Q: My starting design is an antibody Fv against the ribonuclease P protein component from Planctomycetota.

Target: MDTIRYTFTKAERLLRKKEFDKVFDEGTVFKNKFLVLYVAPGAQKCSRMGLVVSKKIGNAVRRNRVKRLLREVFRLNKNRLTVPVDIVIIPRNTFTSSLKLFDISAGFQQAIHQINKNFANEIHHN

Starting design: VH: QVQLQQSGPRLVRPSQTLSLTCAISGDTDAALGGPGSWIRQSPSRGLEWLGRTSLLMPGSNEYAVSVKSRITVNPDTSRNQFTLQLNSVTPEDTALYYCARKGDGRYQDGFAYWGQGTLVTVSS VL: QSALTQPASVSGSPGQSITISCTGTSSDVGNLKDLTWYQQHPDKAPKVLLYYVSNRPSGVSSRFSGSKSGNTASLTISGLQAEDQADYHCSSKVSIAVTVFGGGTKLTVL

The predicted pose of the binder on its target:
Amino acid sequence: MDTIRYTFTKAERLLRKKEFDKVFDEGTVFKNKFLVLYVAPGAQKCSRMGLVVSKKIGNAVRRNRVKRLLREVFRLNKNRLTVPVDIVIIPRNTFTSSLKLFDISAGFQQAIHQINKNFANEIHHN
Amino acid sequence: QVQLQQSGPRLVRPSQTLSLTCAISGDTDAALGGPGSWIRQSPSRGLEWLGRTSLLMPGSNEYAVSVKSRITVNPDTSRNQFTLQLNSVTPEDTALYYCARKGDGRYQDGFAYWGQGTLVTVSS
Amino acid sequence: QSALTQPASVSGSPGQSITISCTGTSSDVGNLKDLTWYQQHPDKAPKVLLYYVSNRPSGVSSRFSGSKSGNTASLTISGLQAEDQADYHCSSKVSIAVTVFGGGTKLTVL
Repeated sequence: MDTIRYTFTKAERLLRKKEFDKVFDEGTVFKNKFLVLYVAPGAQKCSRMGLVVSKKIGNAVRRNRVKRLLREVFRLNKNRLTVPVDIVIIPRNTFTSSLKLFDISAGFQQAIHQINKNFANEIHHN
Repeated sequence: QVQLQQSGPRLVRPSQTLSLTCAISGDTDAALGGPGSWIRQSPSRGLEWLGRTSLLMPGSNEYAVSVKSRITVNPDTSRNQFTLQLNSVTPEDTALYYCARKGDGRYQDGFAYWGQGTLVTVSS
Repeated sequence: QSALTQPASVSGSPGQSITISCTGTSSDVGNLKDLTWYQQHPDKAPKVLLYYVSNRPSGVSSRFSGSKSGNTASLTISGLQAEDQADYHCSSKVSIAVTVFGGGTKLTVL
């Protein structure tokens, strides 16, 4: 039995502008109270995530806390994804500084359920 | 609900620059800054995709080959807007100009949100 | 000349079925797997009718269906109605970010 991994590696990050562009141009949008997710079929073996945190969310300290929180949410929940996807996560205006991991985890897990359903009968577009 | 509202002049003289603005209103939180596109329509060419930019990813521009040497599409994130500039226009650039955005639904290849359209005449 | 070719016009009578074609004329549009159809009434912006050849957005009548064979996609309108009189456009990607449209088809309901 393989050990379930909760690590978040460099290979699991969207890093290049071209990778973000592909997700924004081809991705399906999933929304909840705090987040918008742009999701495209994965270009790699593992699912990857990228973040766009607007200056409207707050100062640099607040934005870095939000980024750490969202990386943690992805790290703990990525194994629930049934197919490799590339995800860009964008906090909405409702994402307040008081939010904790618990506050956003249920919504993120529900989004994963919708993502898995959406890509269960994937049509190859590349 | 997201709405796209266009503004800009309707008459432009040959060799000048055509400039149009697309304002995004309704649900305008930062998460709605994905790609914005310009599309034009004329009787002779039908619908023609011109280019796009992103409010969230500055420098994320793509342009149609046919206009690439003359076109610029710029985001203005502080005002939730994006603009079209088409340089050195000729009467062949006379068209109904639309801004457009992809929808929130699955597969997102379709332009679900359109501005009201601006008929631009290029005439000497 | 566009990489996607449509007939300039098609006509039909109420209650009939009609088909509008969209043919890829170059390798740039590939196999048309991302083929999108738009309906456009006079003085209105285009509206997505079908995406990825055959998928209907919420709110689009089941009278509209799509298919493809080889390099030709087809939009079929069954039970033709007067309000179906409009222009119909197809589109496909030539690259991730670049879209091409067909020349458009004027549907007349007689």

How does it sit on the target?

A: All structures and binding outcomes here are computed predictions, not measurements. HC and LC mark the binder's heavy and light chains, each numbered sequentially rather than by an antibody scheme. Residues without a prefix are the target's.

In CDR-H2, HC L56 and HC M57 lie against F24 on a target helix, while HC R52 pairs with D25. LC I96 rests on K22 and E26 of that helix. CDR-H3 runs along the strand at T28 and V29, CDR-H1 reaches R92, and LC Y52 meets H125 in the target's tail.

Q: Does the variant with HC S54->V and LC T99->Y bind better or worse than the start?

A: Far better, by prediction, and it becomes the baseline. Neither old residue holds a steady contact. Now HC V54 sits against F24, and LC Y99 hydrogen-bonds to D25. Valine suits an aromatic surface, and tyrosine carries a hydroxyl farther than threonine can. The pose also shifts, losing salt bridges to D25 and K31, and neither mutation can be credited alone.

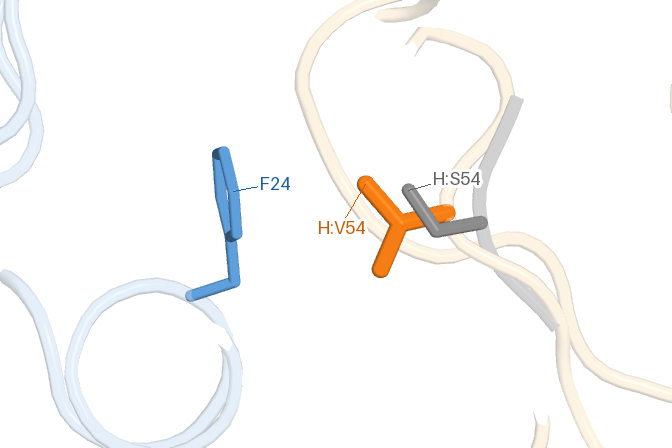
HC S54->V beside F24, with the old side chain gray, the new one orange and the target blue. Dashes in these pictures mark polar contacts in a single prediction; a bond that most other predictions lack is treated as absent in the text.

Q: Is HC D104->N a help, a hindrance or neither?

A: Neither, in the prediction, so the baseline stays. This CDR-H3 residue still leans on V29, though their backbone hydrogen bond goes, and HC Q108 gains one to G27. The negative charge seems dispensable.

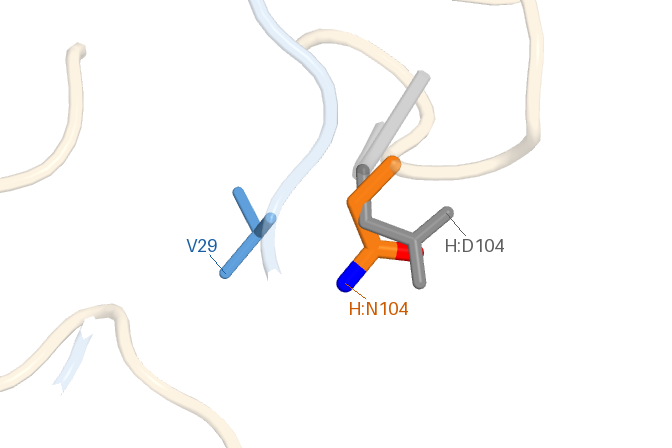
HC D104->N beside V29.

Q: Do HC G34->L and LC D34->E disrupt association with the target?

A: Yes, predicted association weakens, and both are dropped. HC L34 settles against V29 and Y38, where glycine made little contact, but LC E34 comes close to E26. Repulsion between those acids may outweigh the added packing, although the leucine could also be at fault.

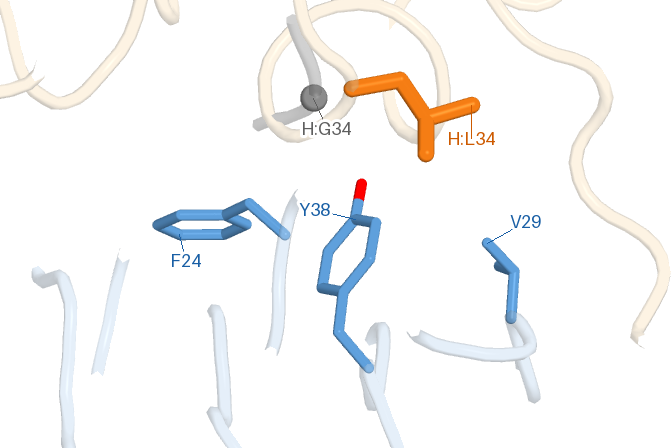
HC G34->L with F24, V29 and Y38.

Q: I'm deciding whether to order LC A97->G. Does it bind better or worse than the baseline?

A: Better; predicted binding improves, and the mutation is kept. Glycine gives up alanine's packing against D25 but retains the backbone hydrogen bond to it, and neighbouring LC I96 now contacts D25. Removing the methyl may let CDR-L3 fit the helix more closely.

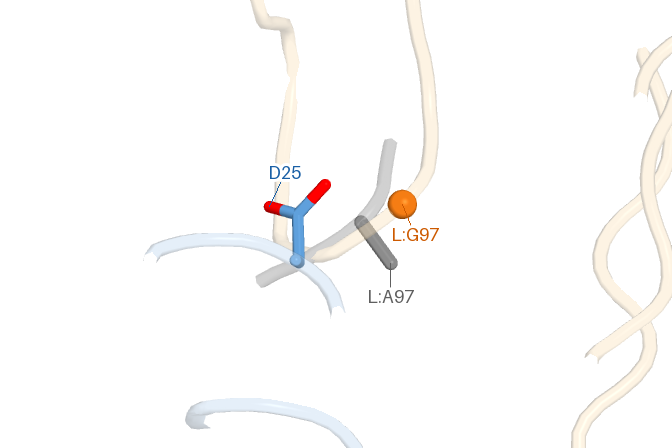
LC A97->G beside D25.

Q: What is your verdict on HC A31->G?

A: Neither a help nor a hindrance to modelled binding, so alanine stays. It touched V36 and I90 at the start but has no lasting contact in this baseline. Glycine has none either, so there seems little to lose.

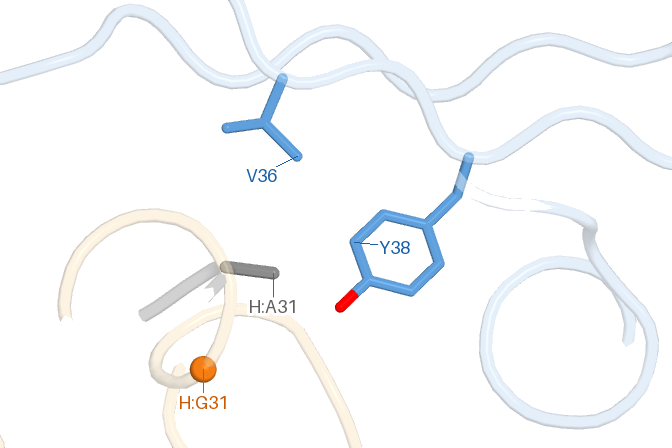
HC A31->G with V36 and Y38.

Q: Does HC V54->P disrupt association?

A: Yes, association is predicted to suffer. Proline loses valine's contact with F24, and more distant contacts with V29, F30 and H125 go too. This suggests that valine's packing matters, though proline's constrained backbone could also distort the loop.

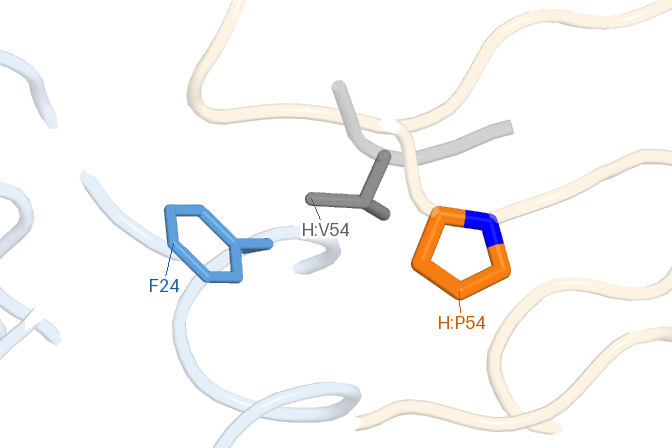
HC V54->P beside F24.

Q: Is binding better or worse with HC D29->E and HC L55->F?

A: Worse; computed binding drops. The longer HC E29 turns a glancing contact with R92 into a salt bridge and hydrogen-bonds to N93. HC position 55 has no firm contact before or after. These contacts don't explain the loss.

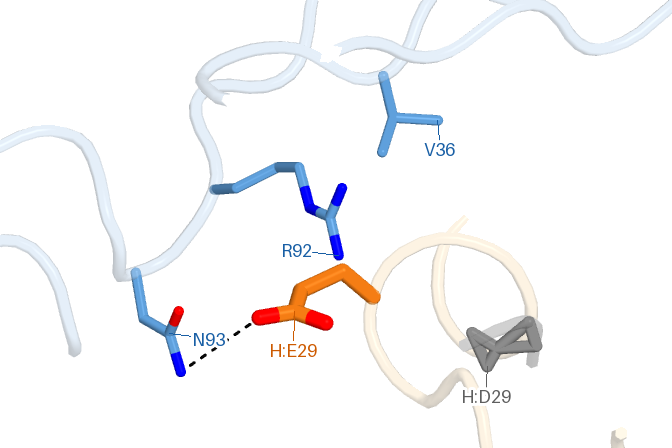
HC D29->E with V36, R92 and N93, the old binder overlaid on the new pose.

Q: Do HC M57->Y and HC S60->K help, hinder or do neither?

A: They are a large predicted hindrance. Tyrosine keeps methionine's contacts with F20 and F24 and adds K17, while lysine loses serine's hydrogen bond to D21 and forms no salt bridge in return. The ring may be too bulky or the lysine poorly placed; this pair cannot tell us which.

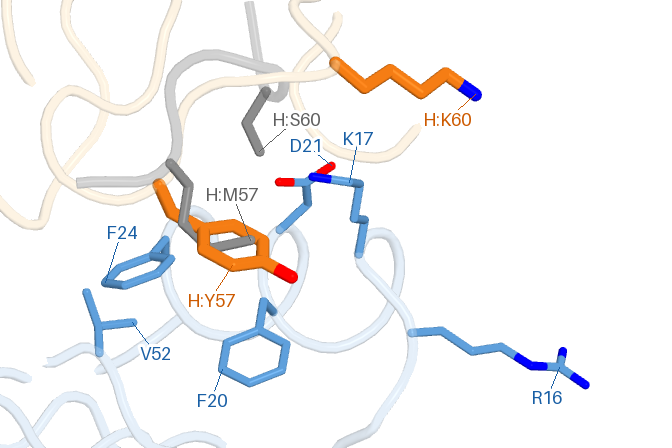
HC M57->Y and HC S60->K with K17, F20, D21 and F24.

Q: Does LC I96->R disrupt association?

A: Yes, severely, according to the prediction. Isoleucine lies across D21, K22 and D25, whereas arginine keeps only K22, and LC K93 loses a salt bridge to E26. Although these helix residues are charged, their carbon portions seem to favor a compact side chain over a long, positive one.

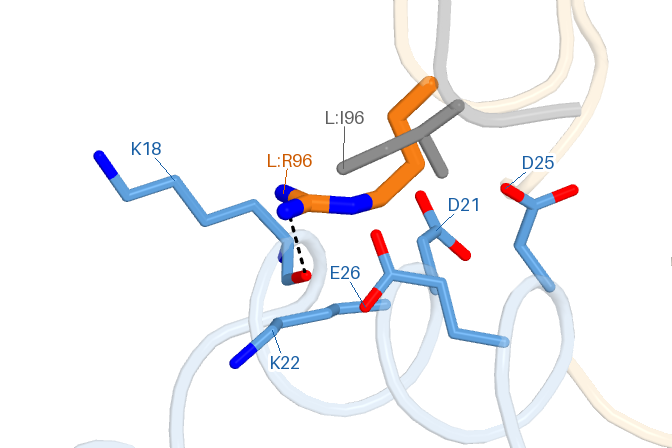
LC I96->R with D21, K22, D25 and E26.

Q: Would the variant with HC A31->N and HC D104->G bind better or worse?

A: Worse, as modelled. HC position 31 still makes no regular contact. HC G104 keeps the backbone hydrogen bond with V29 but loses the packing, and HC R106 comes away from T28 and F30. Since asparagine at HC 104 keeps that packing and is tolerated, a side chain there may steady the loop, though HC N31 could contribute to the drop.

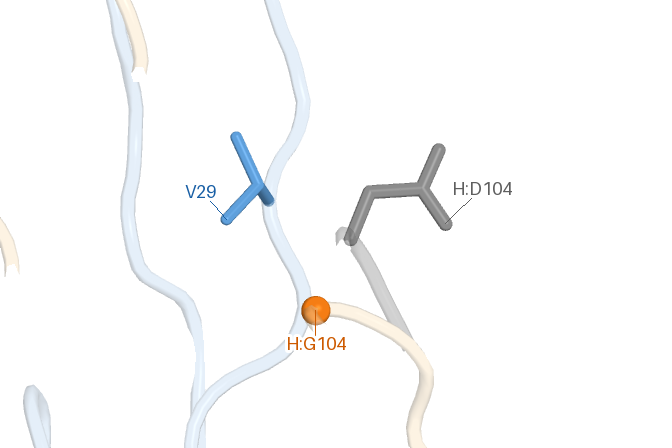
HC D104->G beside V29.

Q: What is the verdict on HC M57->L with LC D34->Y: help, hindrance or neither?

A: A help to predicted binding, and both join the baseline. HC L57 retains F20 and F24 and also reaches K17 and D21. LC D34 only grazed the tail, and its replacement has no stable contact. Nearby, HC R52 gains a salt bridge to D21 as HC K102 loses one to D25. Branched leucine plausibly fits the helix better, but its effect isn't isolated.

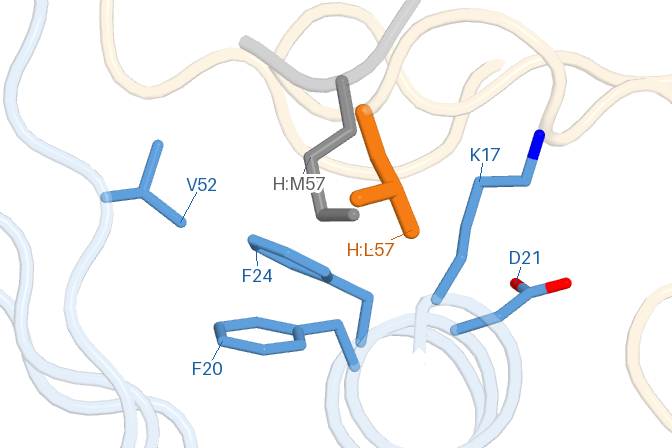
HC M57->L with K17, F20, D21 and F24.

Q: Do HC R101->G and LC Y52->M disrupt association?

A: Yes, modelled association falls. LC Y52 lies against I123 and H125 and hydrogen-bonds to both, while methionine holds neither. HC R101 only brushed Y38, but CDR-H3 contacts also change, with HC R106 losing its packing against N118 and F119. Either mutation could be responsible.

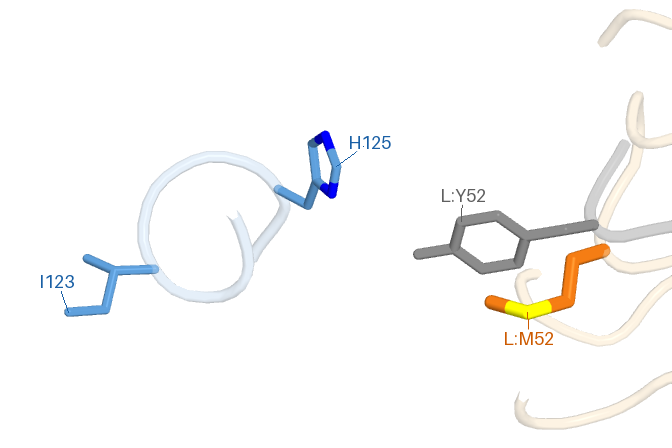
LC Y52->M with I123 and H125.

Q: If I order HC V54->L with LC Y52->I, should I expect better or worse binding?

A: Expect far worse. HC L54 keeps F24 and adds D21, but LC I52 trades tyrosine's hold on I123 and H125 for contact with H124. A looser grip on the tail is a plausible cause, as is crowding by the larger leucine.

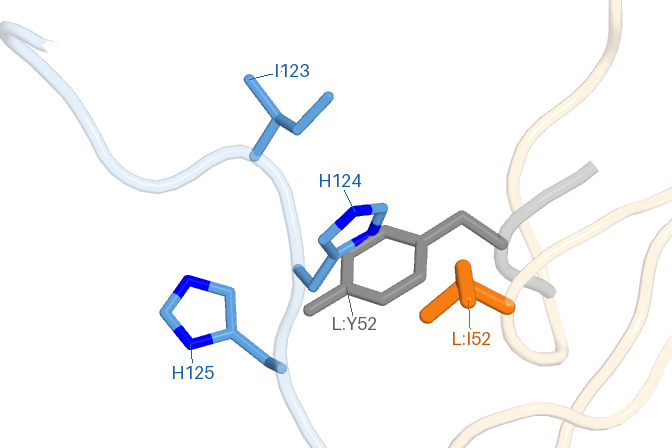
LC Y52->I with I123, H124 and H125.

Q: Are HC G59->N and LC Y52->L a help, a hindrance or neither?

A: A major hindrance in the prediction. HC N59 loses glycine's backbone hydrogen bond to K17, perhaps because the turn needs glycine's flexibility. LC L52 still touches H125, but both it and HC Y107 let go of I123. An aliphatic side chain again looks a poor substitute for the ring, though each replacement comes with a second mutation.

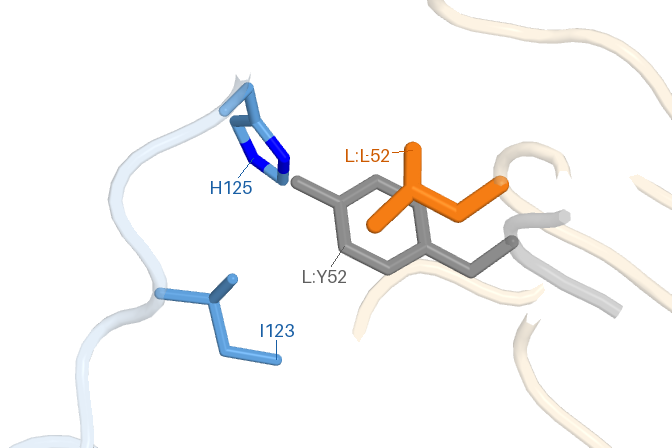
LC Y52->L with I123 and H125.

Q: Do HC Y107->G and LC I96->T disrupt association?

A: No, predicted association is about the same, and the baseline stands. HC G107 gives up most contact with I123. LC T96, branched like isoleucine, loses K22 but stays against D21 and D25, which may be enough. LC Y52 also loses its hydrogen bonds to the tail, hinting that its packing matters more than those bonds.

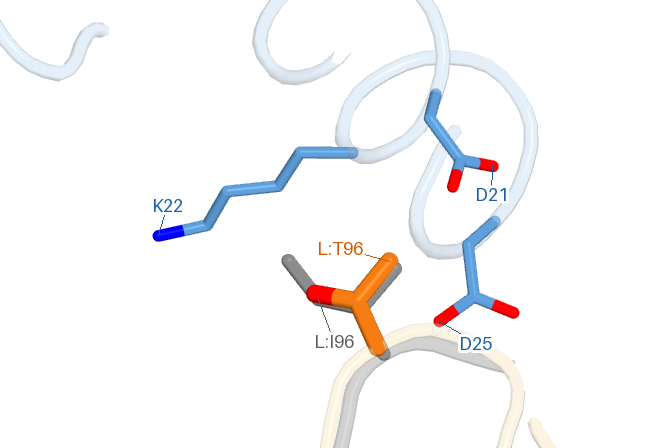
LC I96->T with D21, K22 and D25.

Q: Does the variant with HC R101->L and LC I96->D bind better or worse?

A: Far worse; predicted binding drops sharply. LC D96 forms a salt bridge with K22, but it replaces isoleucine's packing with a negative charge beside D25 and E26, where repulsion is likely. HC L101 makes no steady contact, yet it may unsettle CDR-H3, since HC Y107 comes off I123.

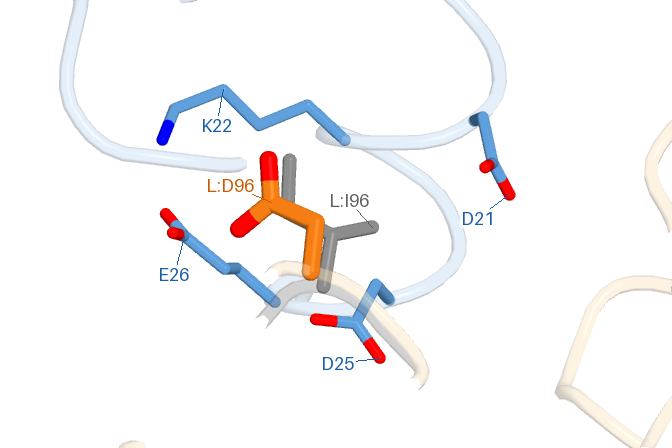
LC I96->D with D21, K22, D25 and E26.

Q: How do you judge HC D109->H with LC V53->E: help, hindrance or neither?

A: Neither, as computed, so they are not kept. HC H109 rests against E26, where aspartate only skimmed D25, while LC E53 loses most of valine's contact with H125. The gain and loss may cancel, or both may be minor.

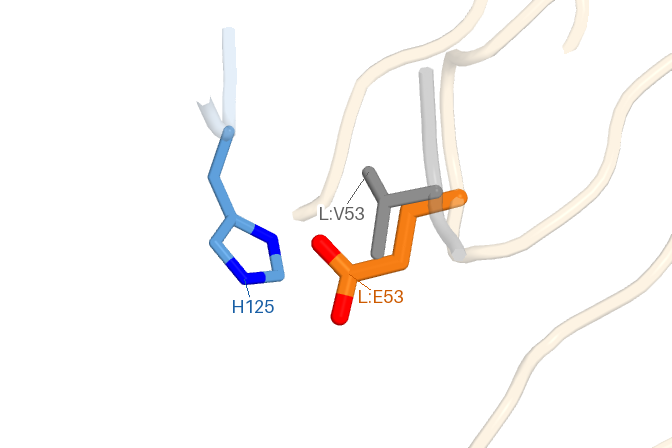
LC V53->E beside H125.

Q: Which design is best overall?

A: The one carrying HC S54->V, HC M57->L, LC D34->Y, LC A97->G and LC T99->Y. It is predicted to bind far better than the start, with a confidently modelled interface.

Final design: VH: QVQLQQSGPRLVRPSQTLSLTCAISGDTDAALGGPGSWIRQSPSRGLEWLGRTVLLLPGSNEYAVSVKSRITVNPDTSRNQFTLQLNSVTPEDTALYYCARKGDGRYQDGFAYWGQGTLVTVSS VL: QSALTQPASVSGSPGQSITISCTGTSSDVGNLKYLTWYQQHPDKAPKVLLYYVSNRPSGVSSRFSGSKSGNTASLTISGLQAEDQADYHCSSKVSIGVYVFGGGTKLTVL

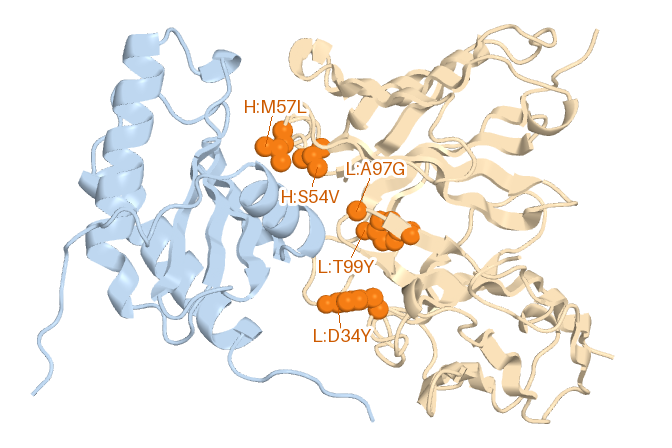
The whole final complex, with the target pale blue, the binder pale orange and the side chains that differ from the start as orange spheres.

Q: What does this target want from a binder?

A: The predictions favor a close fit along the helix from K17 to E26. Around F20 and F24, that means modest hydrophobic side chains, valine at HC 54 and leucine at HC 57, with HC G59 offering its backbone to K17. Around D25, it means a compact, uncharged, branched residue at LC 96, glycine at LC 97 and a hydrogen-bonding tyrosine at LC 99. Beyond the helix, they favor a side chain at HC 104 that rests on V29, and tyrosine at LC 52 against I123 and H125.

They most directly disfavor proline at HC 54 and arginine at LC 96. Paired mutations, which are less conclusive, also argue against acids near D25 and E26, aliphatic replacements for LC Y52, enlarging HC 57 and HC 60 together, and replacing HC R101. An added salt bridge is no guarantee of better predicted binding, so judge each charge by all its neighbours and by the packing it displaces.